# Mutations in a nanobody against an OmpA/MotB family protein

The target is an OmpA/MotB family protein from Alcaligenaceae.

Target sequence: MSFRISNEILFPSGQADLALTGSDVLDRLANVLARNPYPLSIEGHTDIIPIQNDRFASNWELATARATSVVRYLSRHGIASDRMRAVGYAHTRPLTTNDTPQGRSTNRRVELIMDIPPAR

Starting nanobody, numbered sequentially like the target: QVQLQESGGGLVQAGGSLRLSCAASGRTFSINLMGWFRQAPGKEREFVAAVIWSDGTTYNADSVKGRFTISRDNAKNTVSLQMNSLKPEDTAVYYCAALALPEGSPRFDSYWGQGTQVTVSS

Backbone model:
């Protein structure tokens, strides 16, 4: 089971603190995720445009801080901390082209991935 | 398989009003948020308003607070945006968005409409 959530839903522009809409989404996800013990990878992604602000040195720091914000929120809302990891991929794992505004919007996301062992 | 269809865009004079509508076809709103984003030429898409489907809680961007009202119709799976006191700065393509789980799918995903143009002339 995986979740792809637009950064625009989760965070204000250029920030890693959750927007109120993002917190509400994560509250509802926590109820679903609490139903099983499987490991969770929370993975931050950006588009190719380098962040230009004083808070973050690069898209790596932004992506990782956003993943960390999600982990911390889920932990406070009933998800065991030892199930989770926070990962920042920055722009390196695009879903589609970075050449258009729509493509960049699609690439700006957080993925929550439940790590189910491979079938043998 | 959640499909979003916007309607209600058009050309309006400054100070006027428009009502946008978005109908979702398909199922699953267990984590559903529906809302509106807009994109002006040469700018990034920005948040406008959203409603939490389960309890009706609404959120508005500061730039539209007091002028735009989002509402929902659960029976029709429809979200609407009443836009009053429109300004030329509100000119943009307005996109309906949803966060939803399709019935039978293991993946919650973000869904986007095709967009509807709103043009506010001075």

All structures and binding effects described here are predictions from computer models, not measurements.

## Trial 1: I31R, R107V and S110G

Binder I31, in CDR1, has no steady target contact. In CDR3, R107 lies against target S2 and R4, close to the like charge of R4, while S110 rests on target S6 and hydrogen-bonds to the backbone of R4 and S6.

Of the two designs, the parent is predicted to bind far better, and it is kept. The variant has no reliably modelled pose. Removing the serine hydroxyl may cost hydrogen bonding, but the mutations cannot be separated here.

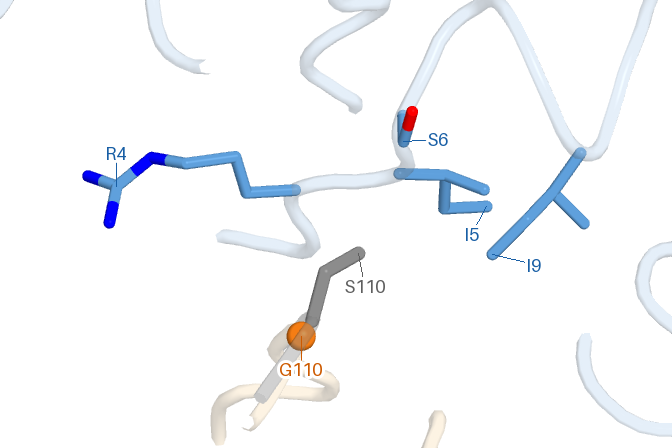
S110G beside target R4, I5, S6 and I9, with the old side chain in gray, the new one in orange and target residues in blue. Dashes in these pictures mark polar contacts in a single prediction; some don't hold up in repeat predictions, and the text doesn't count them.

## Trial 2: S30W, R107K and D109E

Binder S30, in CDR1, makes no consistent contact with the target. R107 and D109 both lie against target R4, and R107 also touches S2.

Compared with the parent, the variant is predicted to have greatly reduced affinity and is dropped. Its placement is uncertain. Both CDR3 mutations conserve charge, so altered side-chain shape or the bulky new tryptophan could be responsible.

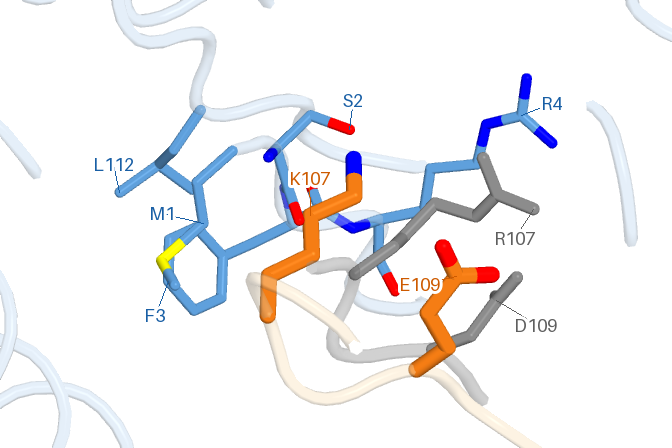
R107K and D109E, overlaid on the parent's pose, with target M1, S2, F3, R4 and L112.

## Trial 3: P106Y

Binder P106, in CDR3, forms a backbone hydrogen bond with S2 in a target strand.

P106Y leaves the nanobody a weaker binder in the prediction, so proline stays. No dependable pose emerges. Tyrosine could in principle make the same backbone bond, which suggests that proline's rigidity or compactness helps position the loop.

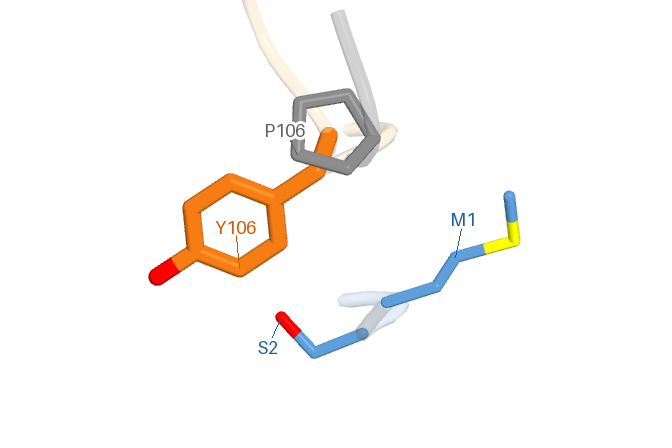
P106Y near target M1 and S2.

## Trial 4: I52V, S54N and R107K

In CDR2, binder I52 packs against target D24 and R28, and S54 hydrogen-bonds to R28. R107 contacts target S2 and R4.

These CDR2 and CDR3 mutations greatly weaken predicted binding and are discarded. The model cannot place the variant with confidence. Valine offers the target helix less surface than isoleucine, but R107K, shared with trial 2, is also a candidate cause.

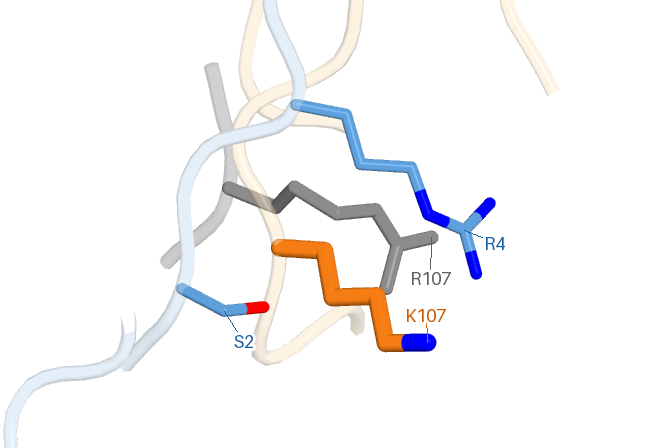
R107K next to target S2 and R4.

## Trial 5: S54D

Binder S54 offers a neutral hydroxyl to the positively charged target R28.

Between the parent and the S54D variant, the better predicted binder is the variant, which becomes the new parent. D54 forms a salt bridge with R28 in place of the hydrogen bond. Binder D55 already pairs with this arginine, and the added carboxylate probably improves the electrostatic match.

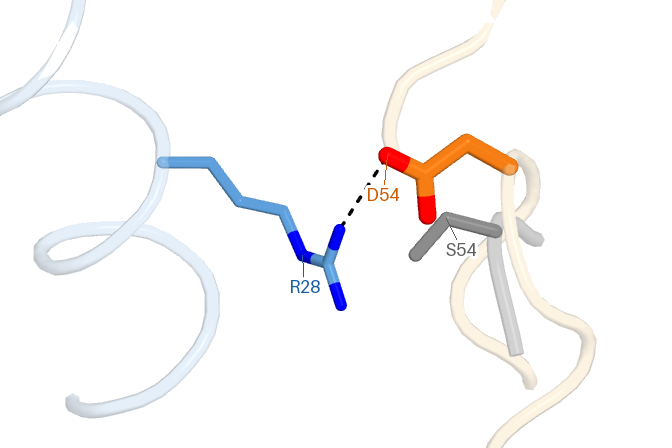
S54D and target R28.

## Trial 6: I52F, T57S and F108V

Binder I52 contacts target D24 and R28, which T57 in the same loop only approaches, grazing D24. In CDR3, F108 packs against target F3 and makes backbone hydrogen bonds with S2 and R4.

Relative to the parent, this combination is predicted to enhance affinity greatly, and all three mutations are carried forward. F52 keeps the isoleucine's contacts and also reaches target V25, while D54 now packs against R28. S57 only brushes D24 and R28, and V108 retains the phenylalanine's contacts. The larger ring at 52 plausibly covers the helix better, and valine at 108 suits a strand-like backbone, but no mutation can be credited individually.

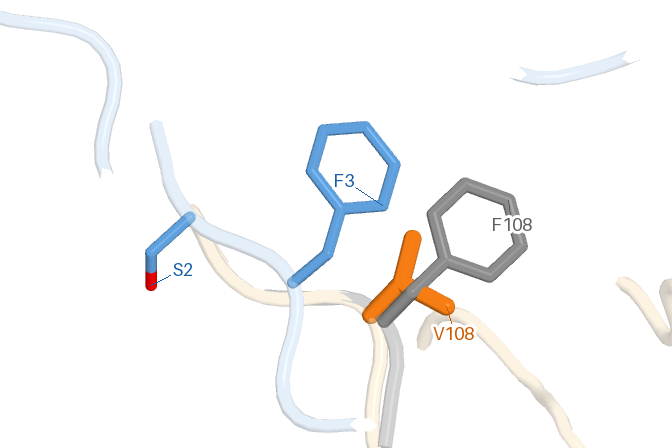
F108V alongside target S2 and F3.

## Trial 7: A50G, F52L and S110Y

Binder A50, in CDR2, grazes target T21, and F52 covers D24, V25 and R28. S110 sits against target S6 and hydrogen-bonds to the backbone of R4 and S6.

The mutations make the nanobody a much weaker predicted binder, and the parent stands. The variant has no well-defined pose. Leucine may cover the helix less fully, tyrosine may be too large for the serine's site, and glycine may loosen CDR2.

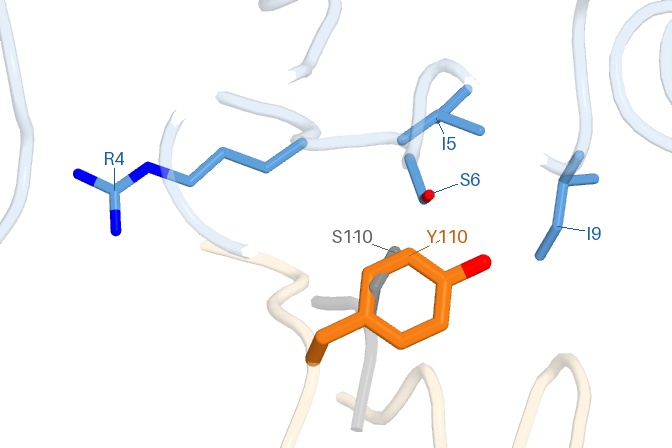
S110Y with target R4, I5, S6 and I9.

## Trial 8: Y59F, P106M and V108L

Binder Y59, in CDR2, packs against target L20, T21 and D24 and hydrogen-bonds to D24. P106 bonds to the backbone of target S2, and V108 to that of S2 and R4 while touching F3.

This set of CDR2 and CDR3 mutations sharply weakens modelled binding and is not kept. F59 still touches D24 but loses the hydrogen bond and the contacts with L20 and T21. M106 and L108 preserve the earlier contacts, and M106 adds one with target M1. The missing tyrosine hydroxyl is the most visible explanation, although the CDR3 changes may contribute.

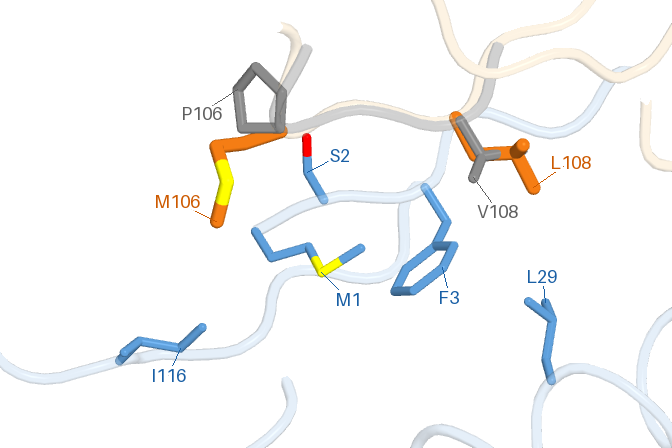
V108L and P106M among target M1, S2, F3, L29 and I116.

## Trial 9: S110G

Binder S110 pairs its backbone with that of target R4, makes further hydrogen bonds to the backbone of R4 and S6, and rests on S6.

Of the two, the parent is by far the better predicted binder and is retained. The variant cannot be positioned reliably. Glycine removes the hydroxyl and adds flexibility, either of which could undo the pairing with the target strand. This mutation alone could therefore account for the result of trial 1, although the parent differs.

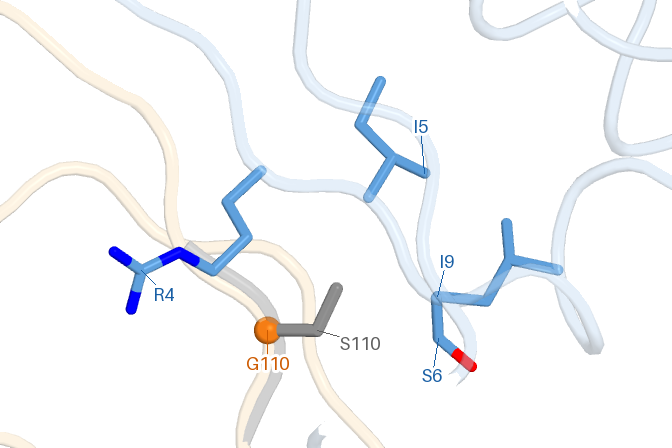
S110G, overlaid on the parent's pose, with target R4, I5, S6 and I9.

## Trial 10: R107Y

Binder R107 packs against target S2 and R4, bringing two positive charges close together.

R107Y is predicted to reduce affinity compared with the parent, so arginine remains. Y107 touches the same residues without the charge repulsion, and the contacts do not explain the loss. A rigid ring may fit here less well than a flexible chain.

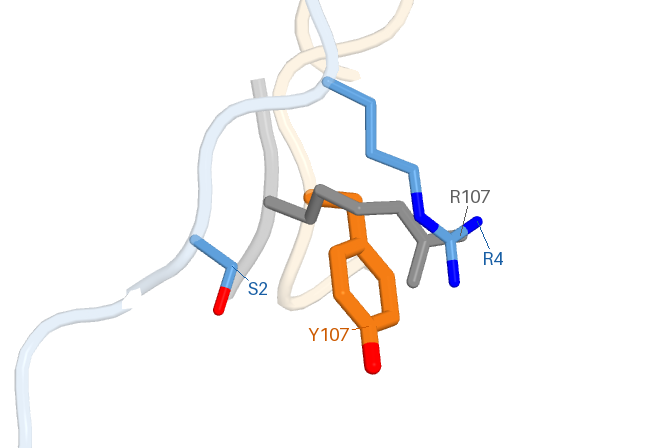
R107Y beside target S2 and R4.

## Trial 11: R107L

The same binder arginine, lying against target S2 and the like-charged R4, is replaced by an aliphatic residue.

R107L leaves the nanobody about as good a binder in the prediction, and the parent is unchanged. L107 contacts S2 and R4 and also reaches F3. Together with trial 10, this suggests that the positive charge is dispensable but that removing it brings no gain in itself.

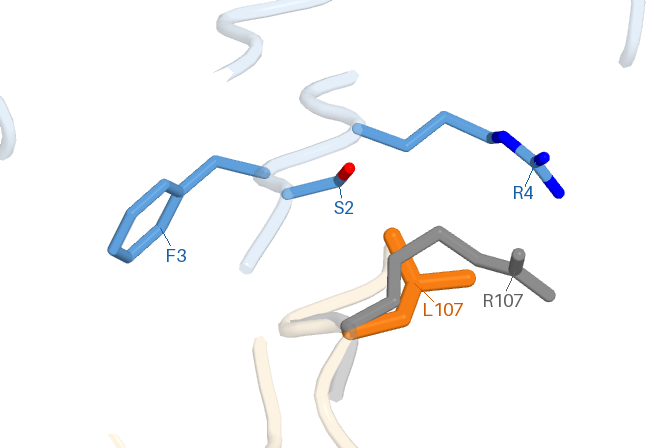
R107L with target S2, F3 and R4.

## Trial 12: F52D, D55L and Y59W

Binder F52 packs against target D24, V25 and R28, and D55 forms a salt bridge with R28. Y59 contacts target L20, T21 and D24, with a hydrogen bond to D24.

These CDR2 mutations greatly weaken predicted binding and are set aside. D52 gains a salt bridge with R28 but loses V25 and lies near the negative D24. L55 only grazes R28, and W59 keeps the packing without the hydrogen bond. Binder L33 also loses contact with target I9. The new salt bridge apparently cannot offset the combined losses and repulsion.

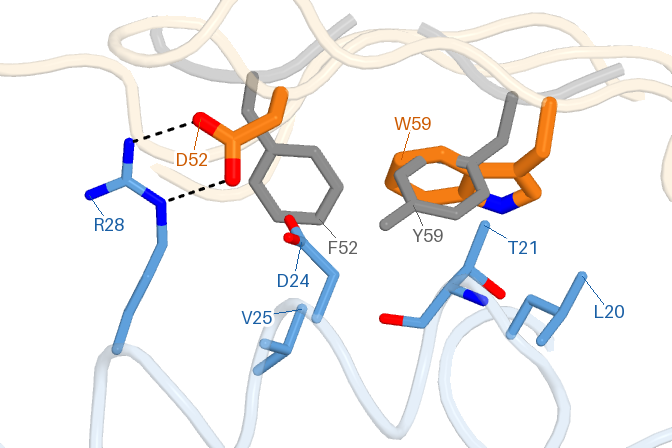
F52D and Y59W against target L20, T21, D24, V25 and R28.

## Trial 13: D54S, D55S and V108L

Binder D54 and D55 both form salt bridges with target R28. V108 touches target F3 and bonds to the backbone of S2 and R4.

The parent is predicted to be a much better binder than this variant and is kept. The variant's pose is uncertain. Loss of the acidic partners of R28 is a likely cause, consistent with trial 5, although V108L, shared with trial 8, may add to it.

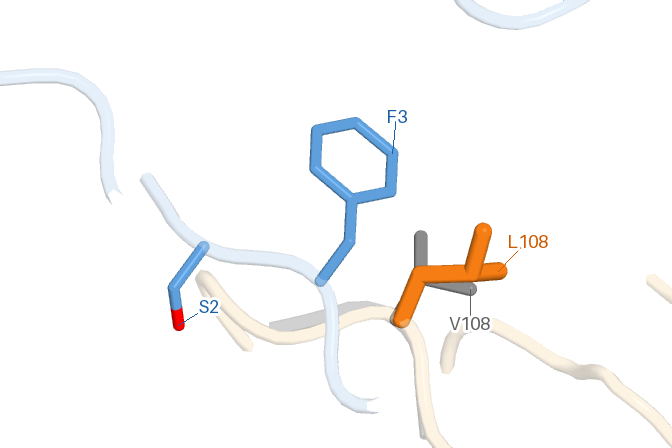
V108L, overlaid on the parent's pose, with target S2 and F3.

## Trial 14: D54E

Binder D54 both packs against target R28 and forms a salt bridge with it.

Compared with the parent, D54E is expected to reduce affinity and is not adopted. E54 keeps the salt bridge but not the packing, and binder Y59 loses contact with target L20 and T21. The longer side chain may shift CDR2 on the helix, so length seems to matter as well as charge.

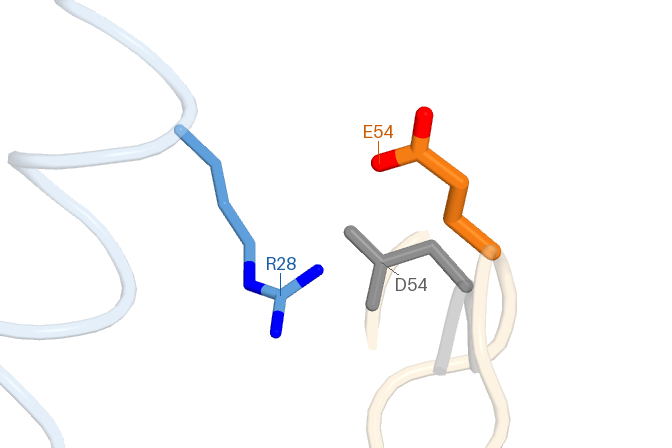
D54E and target R28.

## Trial 15: S57T

Binder S57 makes only marginal contact with target D24 and R28. The mutation restores the starting residue.

S57T makes the nanobody a stronger predicted binder and is carried forward. T57 has the same marginal contacts, and binder R45 loses its salt bridge with target E8, so the contacts do not explain the gain. Threonine may steady the local backbone. The result suggests that the gain in trial 6 comes from I52F, F108V or both.

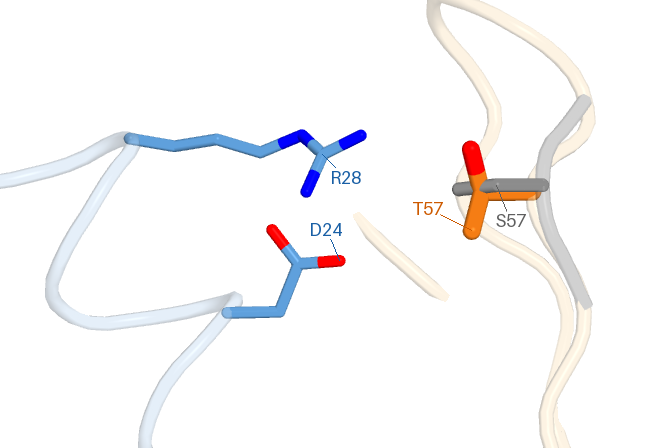
S57T near target D24 and R28.

## The final design

The best design is that of trial 15. It differs from the start by I52F, S54D and F108V, is predicted to bind far better, and has a confidently modelled interface.

Final sequence: QVQLQESGGGLVQAGGSLRLSCAASGRTFSINLMGWFRQAPGKEREFVAAVFWDDGTTYNADSVKGRFTISRDNAKNTVSLQMNSLKPEDTAVYYCAALALPEGSPRVDSYWGQGTQVTVSS

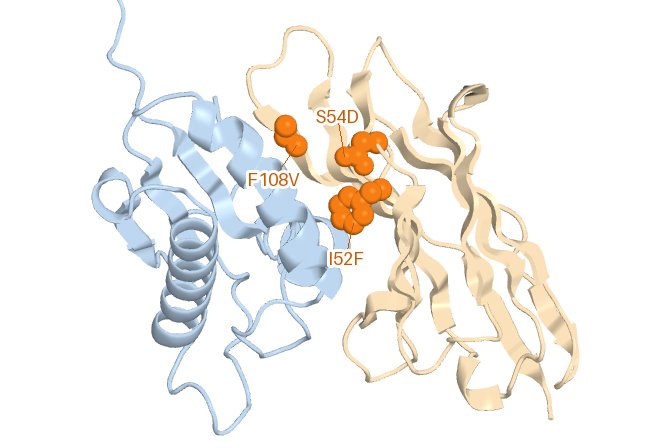
The final complex, with the target in pale blue, the binder in pale orange and side chains that differ from the start as orange spheres.

## What the target wants from a binder

On the target helix spanning L20 to R28, the predictions favor aspartates at binder positions 54 and 55 to pair with R28. The best design also has phenylalanine at 52 over D24, V25 and R28, tyrosine at 59 hydrogen-bonding to D24, and threonine at 57. Serine and glutamate are both less favorable at 54, as is serine at 57. Losing the ring at 52 or the hydroxyl at 59 also appears costly, though only tested in combinations.

Along the target strand from S2 to S6, the predictions favor a CDR3 that pairs backbone to backbone, with proline at 106, valine at 108 and serine at 110. Binder D109 forms a salt bridge with target R4, and position 107 accepts arginine or leucine. Tyrosine at 106 or 107 and glycine at 110 are each disfavored, while lysine at 107 and leucine at 108 occur only in combinations with poor predicted binding.

Binder L33, F37, L99 and W112 add packing around target I5, S6, E8, I9 and V25, but their importance is untested.